# A nanobody against a Desulfovibrionaceae capsid cement protein

An arginine near the C-terminus marks the binding site on the target, a capsid cement protein from Desulfovibrionaceae. Three consecutive CDR3 residues of the starting nanobody meet it, beside a patch of nonpolar strand residues. All structures here are computer models, and the effects on binding are predicted from them, not measured.

Target sequence: MPYYESSRVTLIAAETIARASFVKLEADGLKVCGAADTPIGFTELGAQDAGEHVCVRLINSQGTFEARSTGSIATGSLVMLAEGGAVAPHSDGALAVGIALSPADNGDFLQIVPIFDRSAAAGA

Starting nanobody: QLQLVESGGGLVQAGGSMRLSCAASRNSDFFYLGWHRQAPGKQRELVAKILVDEPSYADSVKGRFTISRDNTKNTVYLQMNSLKVEDTAVYYCAAVDLDTNFLYWGQGTQVTVSS

The two are predicted to dock like this:
């Protein structure tokens, strides 16, 4: 079975970032995504304080990612960003960021397949 | 660019049947094919999906709706039977391309169920 390394970069946190979070990069450093953001990737370990070095798996990385749920998510459903770098059941016209590979309730972790919602790209 | 085009919506009386179609503009391998709907004043919700080859349904439509696909026509269908006024919504087709993981949405087709 062929296996390739995921795309990873080390970036400086601009704030506290919970583990298993989707993240964005701003002028002052790496920040947790809110619901309306477009992520550059996610971090497995997060950051306890601003100024920490954080390993970020870029959104184009191969494989699945562990995410945190803020709602009740069914296997195979689309998920969107929630506040705090977590995910929620996809709804409205929000950007979808993944497909759930396992069910989750609020506060659970789940595996997702990352996806690229073309509606956000068309809207830019 | 890949486009998804829904058709088959319209007005139907409660208890009636309707079949929605969603045609892809090119032959692509999709590992996710789904029908979502949005009723006025409500959030968009998943109705039915095929993940790889496994169909599944929202509880509210189980036994009444059937999702299927015809790979020779690059088309996914939603057969809706025993329609209820609560099924009134804009229905959207969604597909995720296996090669790119790009998610595409159709523009939607209105389904109106009258009593």
């Amino acid at each position: 079975m062929p296996y390739y390394e995921s795309s990873r970069v080390t970036l400086i946190a601009a704030e506290t970032i919970a583990r298993a979070s989707f993240v964005k990069l701003e002028a002052d450093g790496l920040k947790v995504c809110g619901a309306a953001d477009t992520p550059i990737g996610f971090t497995e370990l997060g950051a306890q304080d601003a100024g920490e070095h954080v390993c970020v798996r870029l959104i184009n990385s191969q494989g699945t990612f562990e995410a945190r749920s803020t709602g009740s998510i069914a296997t195979g459903s689309l998920v969107m960003l929630a506040e705090g770098g977590a995910v929620a059941p996809h709804s409205d016209g929000a950007l979808a960021v993944g497909i759930a590979l396992s069910p989750a309730d609020n506060g659970d972790f789940l595996q997702i397949v990352p996806i690229f919602d073309r509606s956000a790209a068309a809207g830019a | 660019q890949l486009q998804l085009v829904e058709s088959g919506g319209g007005l139907v009386q409660a208890g009636g049947s309707m079949r929605l179609s969603c045609a892809a503009s090119r032959n692509s391998d999709f590992f996710y094919l789904g029908w979502h709907r949005q009723a006025p004043g409500k959030q968009r919700e998943l109705v039915a999906k095929i993940l790889v080859d496994e169909p599944s349904y929202a509880d509210s439509v189980k036994g009444r709706f059937t999702i299927s696909r015809d790979n020779t026509k690059n088309t996914v269908y939603l057969q809706m039977n025993s329609l209820k006024v609560e099924d009134t919504a804009v229905y959207y087709c969604a597909a995720v391309d296996l090669d790119t993981n790009f998610l595409y949405w159709g523009q939607g087709t209105q389904v109106t169920v009258s009593s």

Numbering is sequential along each chain and follows no antibody scheme. Each mutant is made from, and compared with, the incumbent, the best design so far.

## CDR3 and CDR1 at the target's strands and tail

Binder N101, in CDR3, touches target I115 and hydrogen-bonds to the backbone of P114 and F116. What does N101→R do?

Prediction: The modelled interaction gets stronger, and R101 is carried forward. It keeps those contacts, packs against target F116 and adds a hydrogen bond to the S61 backbone. Its length probably lets it bridge two target loops.

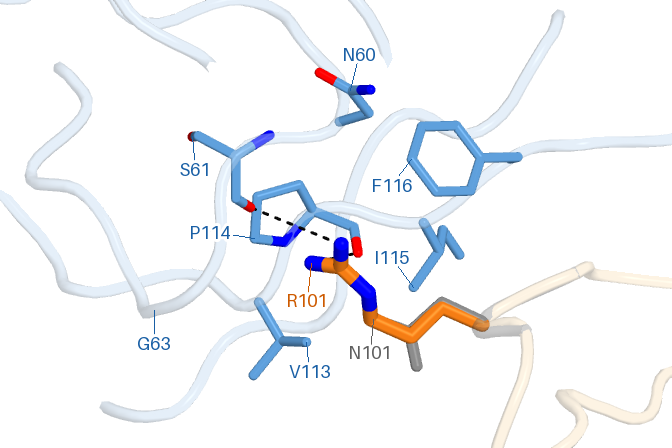
N101→R near target S61, P114 and F116, with the old side chain gray, the new one orange and target residues blue. Throughout, dashed lines are the polar contacts of just the one model drawn; some don't hold up in repeat predictions, and the text doesn't count them.

Binder V96, also in CDR3, rests against target I99 and I115. How does V96→A fare?

Prediction: Predicted affinity is higher, so A96 joins the incumbent. Alanine only grazes target I99, and the reduced contact does not explain the gain. A smaller side chain may let its neighbours settle.

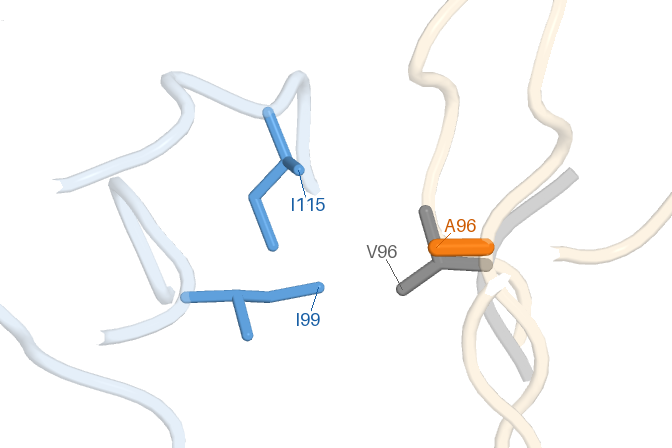
V96→A beside target I99 and I115.

In CDR1, binder Y32 lies against target L78 and I99, while F102 in CDR3 meets target F116 and R118. What follows from Y32→W + F102→V?

Prediction: The modelled interface improves, and both substitutions are kept. W32 retains the packing and hydrogen-bonds to the target G76 backbone, presumably through its indole NH, while V102 touches only R118. Binder L51 gains target L101, but binder H36 and R101 lose target L78 and I115, respectively. This mutant alone cannot apportion the credit.

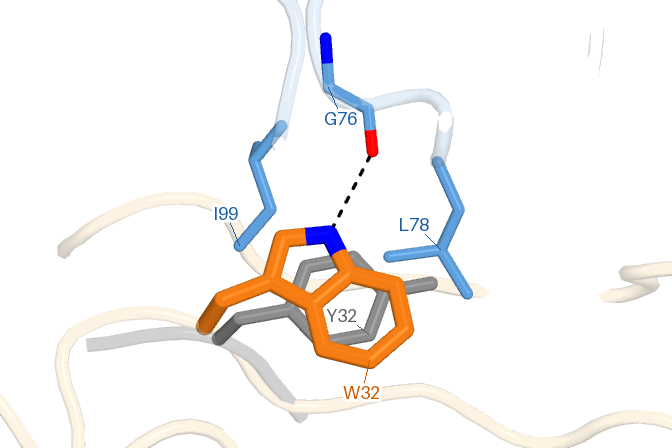
Y32→W with target G76, L78 and I99.

## Along the CDR3 loop

Binder T100 only brushes target F116. What is the effect of T100→V?

Prediction: The predicted effect is strongly negative, and the mutant cannot be placed reliably on the target. So faint a contact does not explain this. Valine is similar in size but lacks the hydroxyl, which may help shape the loop.

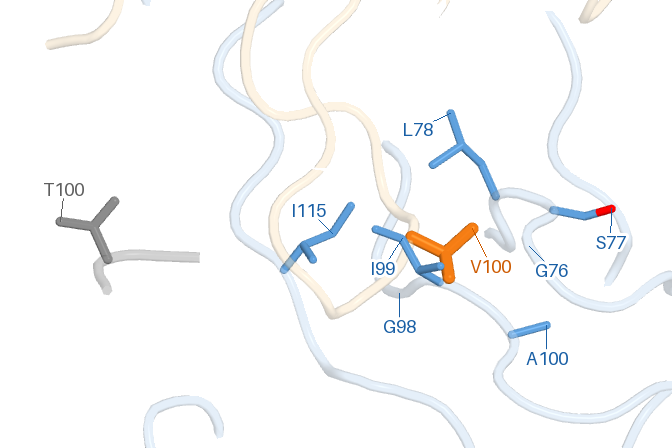
T100→V laid onto the incumbent's pose, with target L78, I99 and I115.

Binder D99 has no lasting contact with the target. What happens with D99→G?

Prediction: The substitution is predicted to be neutral, and the incumbent keeps D99. Glycine makes no lasting contact either, which may be why little changes, although binder L51 now touches target G76.

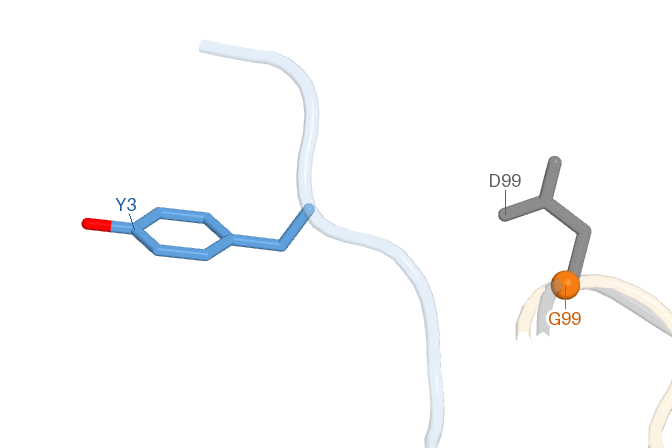
D99→G with target Y3.

Binder R101 hydrogen-bonds to target S61 and F116 and lies against V113 and F116. Binder L103 touches target L78, I115 and D117 and pairs its backbone with F116 and R118. How does R101→N + L103→V compare?

Prediction: Predicted affinity is far lower, with no dependable binding geometry. Both side chains are shorter and may fail to reach their partners, but their effects cannot be separated here.

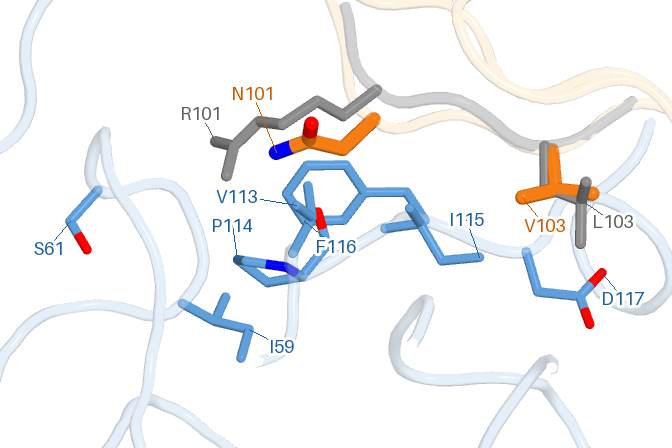
R101→N + L103→V laid onto the incumbent's pose, near target S61, I115 and F116.

What if binder R101, spanning target S61, V113 and F116, changes alone through R101→S?

Prediction: The modelled interaction gets much weaker. Serine retains only the backbone pairing with target F116. As with the starting asparagine, a short polar side chain seems unable to match arginine's reach.

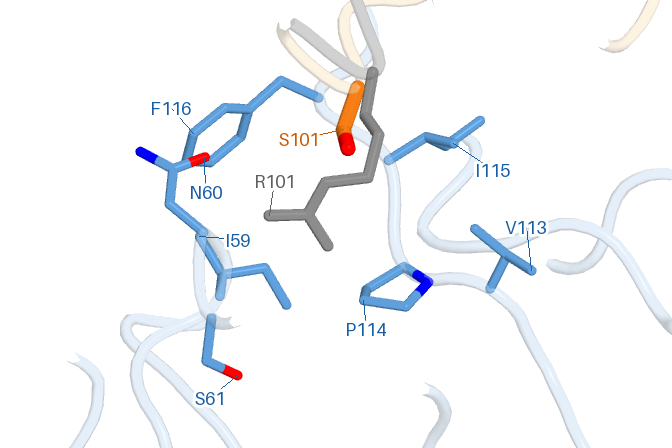
R101→S among target S61, V113 and F116.

Binder L103 nestles against target L78, I115 and D117. What does L103→H bring?

Prediction: It is predicted to be highly deleterious, and no convincing complex emerges. A flat, polar imidazole probably fits poorly against the target's leucine and isoleucine.

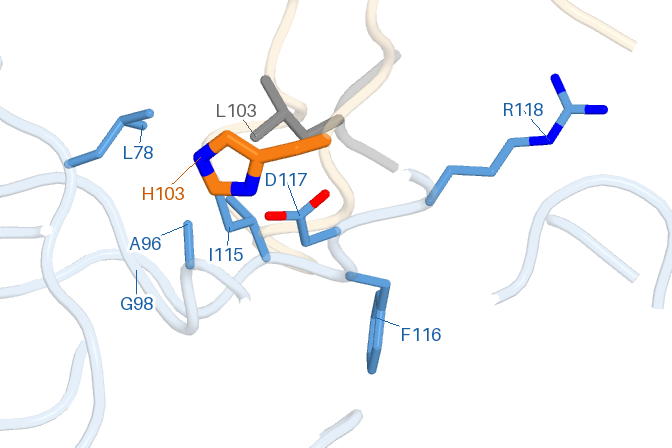
L103→H laid onto the incumbent's pose, by target L78, I115 and D117.

## CDR2 and the flanks of CDR3

Binder K49, in CDR2, leans on target G76 in the incumbent. How does K49→R fare?

Prediction: The predicted effect is positive, and R49 enters the incumbent. It keeps the G76 contact and hydrogen-bonds to the target T75 backbone. In the binder's framework, L46 gains target S77 and W105 gains target H90. The guanidinium group may offer better geometry for meeting this backbone, though lysine also reaches T75 in the starting model.

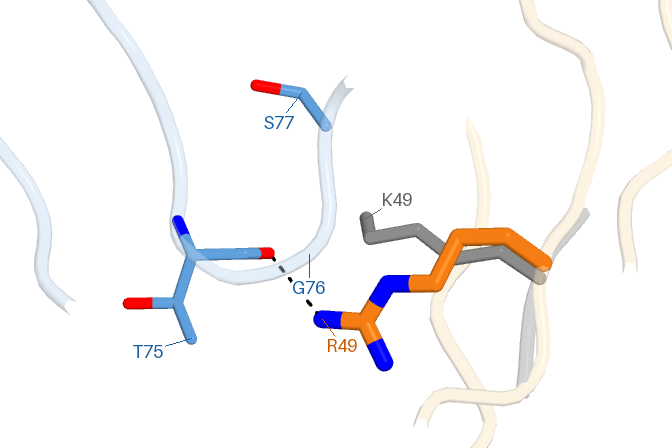
K49→R beside target T75, G76 and S77.

Binder V102 touches target R118, and binder L103 sits against target L78, I115 and D117. What comes of V102→I + L103→R?

Prediction: The modelled interface deteriorates sharply, leaving no trustworthy arrangement of the two proteins. A charge in leucine's largely nonpolar niche is a plausible cause, but neither substitution is tested alone.

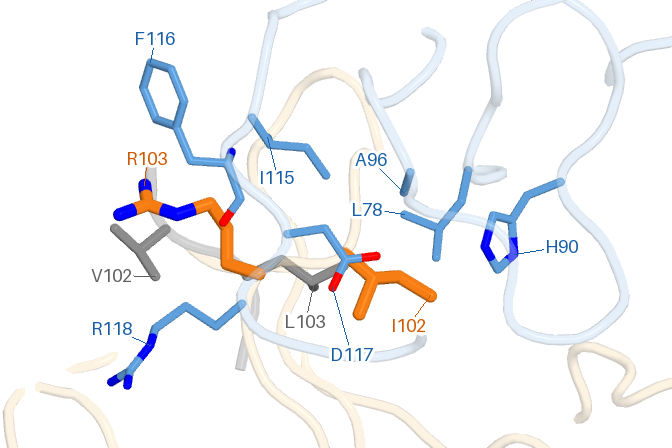
V102→I + L103→R laid onto the incumbent's pose, with target L78, I115 and R118.

Binder A96 makes only glancing contact with target I99. What does A96→S do?

Prediction: Predicted affinity is lower. Serine skims target I99 and I115, and binder R101 picks up target V113. Since alanine also outranks valine, the position seems to suit a side chain that is both small and nonpolar.

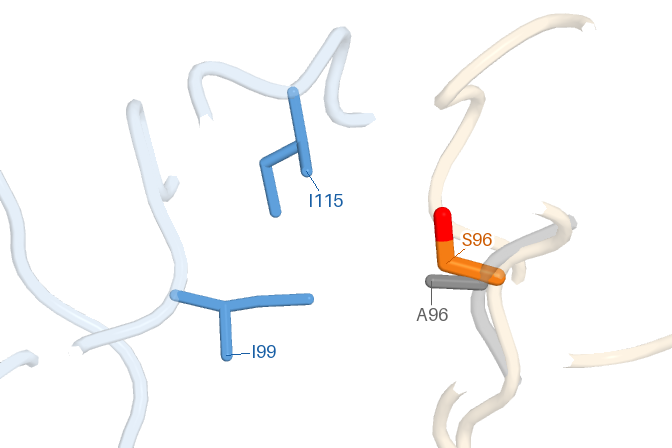
A96→S next to target I99 and I115.

Binder L51, in CDR2, rests on target L101. What is expected of L51→K?

Prediction: The predicted effect is severely negative, and the nanobody's placement becomes uncertain. Lysine probably spoils a hydrophobic contact between the two leucines by introducing a charge that prefers water.

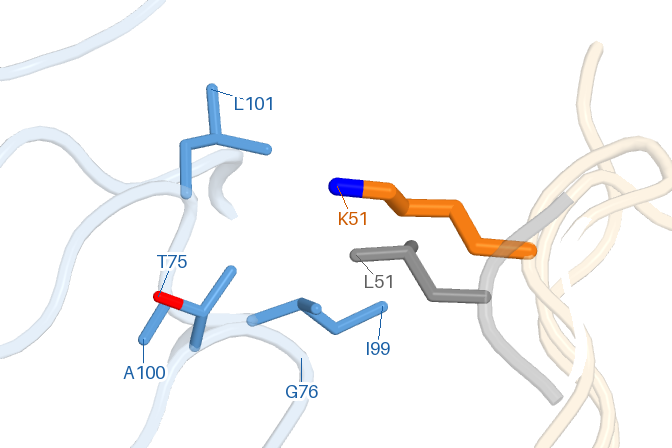
L51→K near target G76, I99 and L101.

Binder L103 adjoins the acidic target D117 as well as L78 and I115. How does L103→K turn out?

Prediction: The modelled interaction gets far weaker, with no reliable pose. Any attraction to D117 apparently fails to make up for losing leucine's packing.

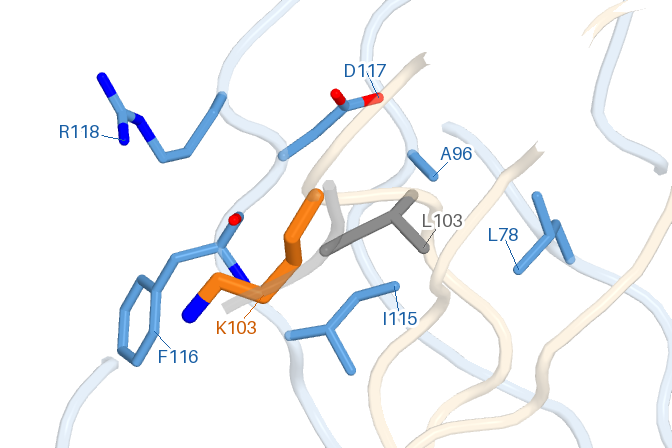
L103→K laid onto the incumbent's pose, among target L78, I115 and D117.

The same binder leucine pairs its backbone with target F116 and the basic R118. What about L103→E?

Prediction: This too is predicted to be strongly deleterious, and no credible complex results. With histidine, lysine and glutamate all disfavored, the likely problem is polarity or shape, whatever the sign of the charge.

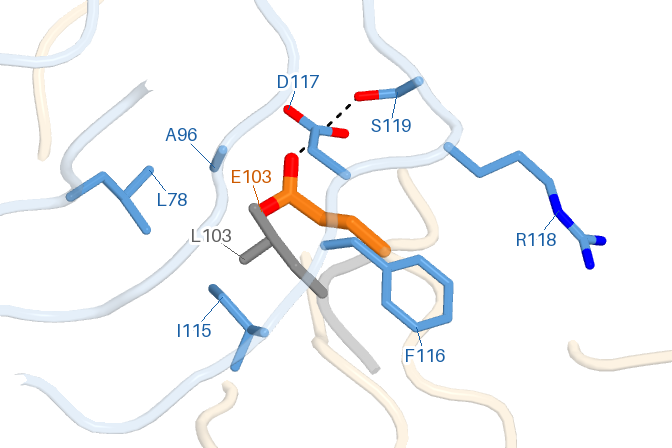
L103→E with target L78, I115, D117 and R118.

## The aromatic residues of CDR1

Binder W32 covers target L78 and I99 and hydrogen-bonds to G76, while binder V102 meets target R118. What results from W32→F + V102→E?

Prediction: The modelled interface deteriorates. E102 keeps contact with target R118 and adds a salt bridge, while F32 keeps the packing but lacks the G76 bond. Binder W105 also loses target H90. The salt bridge may not offset these losses, although either substitution could be responsible.

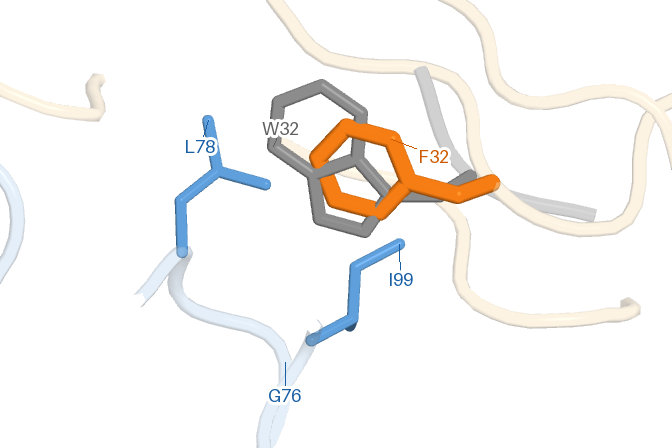
W32→F against target G76, L78 and I99.

Binder F31 lies across target I99 and V113. What does F31→Y change?

Prediction: Predicted affinity is lower. Y31 holds no consistent target contact, and binder R101 loses its hydrogen bond to the target P114 backbone. The added hydroxyl may be hard to accommodate on this nonpolar surface, displacing the ring.

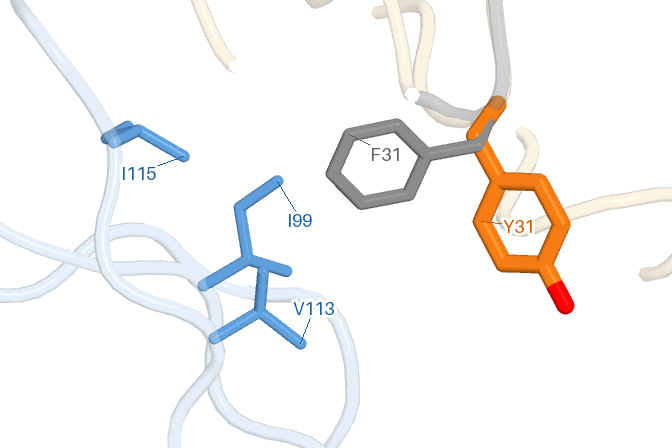
F31→Y near target I99, V113 and I115.

Binder W32 engages target G76, L78 and I99. How does W32→Y fare on its own?

Prediction: The predicted effect is negative. Tyrosine still touches target L78 and I99 but misses the G76 bond, and binder W105 again loses target H90. This isolates an advantage for tryptophan, probably its broad ring combined with a well-placed hydrogen-bond donor.

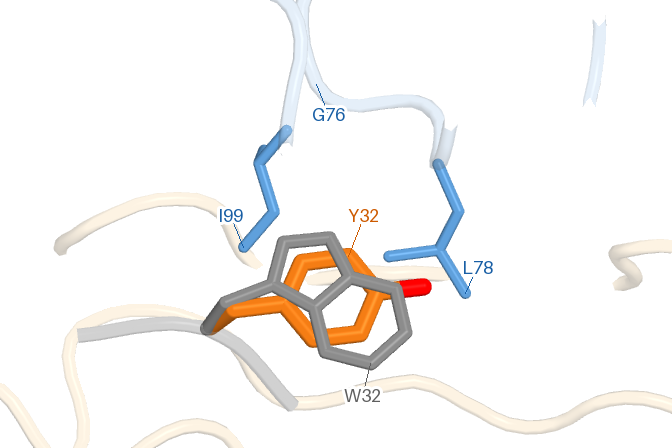
W32→Y beside target G76, L78 and I99.

## Charged side chains in CDR2 and CDR3

Binder R49 hydrogen-bonds to target T75 and touches G76, whereas binder D99 has no regular partner on the target. What does R49→K + D99→Y do?

Prediction: The modelled interaction gets weaker. K49 keeps only the G76 contact, Y99 finds no lasting partner, and binder L46 loses target S77. Binder R44 does gain a salt bridge to target D92, and R101 a contact with target V113. The decline fits the earlier preference for R49, but the share due to Y99 is unknown.

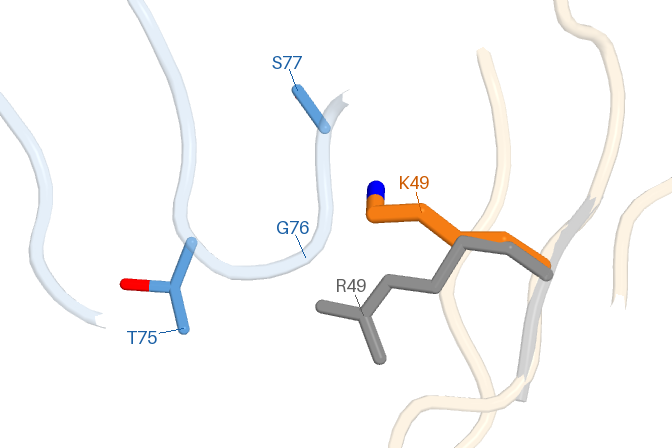
R49→K with target T75, G76 and S77.

With binder R49 on target T75 and G76, and binder V102 on target R118, what follows from R49→K + V102→E?

Prediction: The pair is predicted to be deleterious. K49 keeps both contacts, including the T75 hydrogen bond, and E102 adds a salt bridge to target R118, so the contacts do not account for the result.

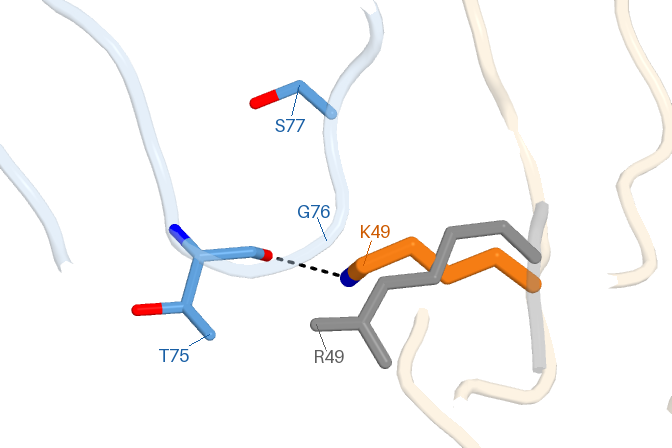
R49→K alongside target T75, G76 and S77.

## The whole interface

The best design of the series carries Y32→W + K49→R + V96→A + N101→R + F102→V. Its predicted affinity is far higher than that of the starting nanobody, and its interface is modelled with moderate confidence.

Best design: QLQLVESGGGLVQAGGSMRLSCAASRNSDFFWLGWHRQAPGKQRELVARILVDEPSYADSVKGRFTISRDNTKNTVYLQMNSLKVEDTAVYYCAAADLDTRVLYWGQGTQVTVSS

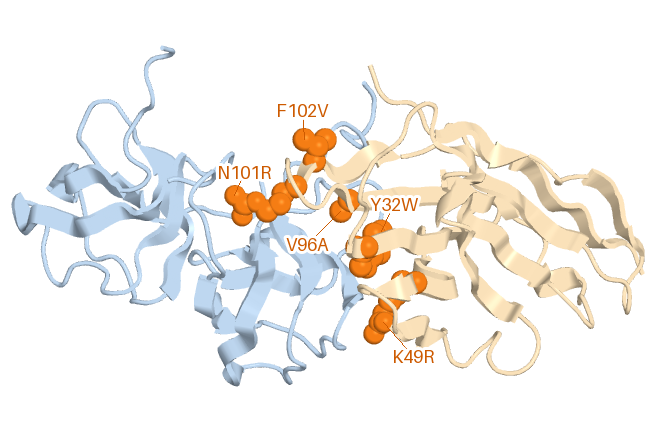
The whole final complex, with the target pale blue, the binder pale orange and side chains that differ from the start as orange spheres.

The predictions favor a CDR3 that pairs its backbone with target F116 and R118. Within it, they favor a long arginine at 101 that reaches the backbone of target N60, S61 and P114, and a nonpolar leucine at 103 against target L78 and I115. Alanine is preferred at binder position 96 and threonine at 100, although both make little contact. Valine serves at 102 but is never tested alone, and 99 tolerates glycine.

Outside CDR3, the models favor the binder's aromatic F31 and W32 over the patch formed by target L78, I99 and V113, its nonpolar L51 on target L101, and its R49 at the target T75 backbone. They disfavor polar or charged replacements at binder position 103, lysine at 51, added hydroxyls at 31 and 96, smaller rings at 32 and short side chains at 101. An extra salt bridge is not enough: every mutant that gains one has lower predicted affinity than its incumbent.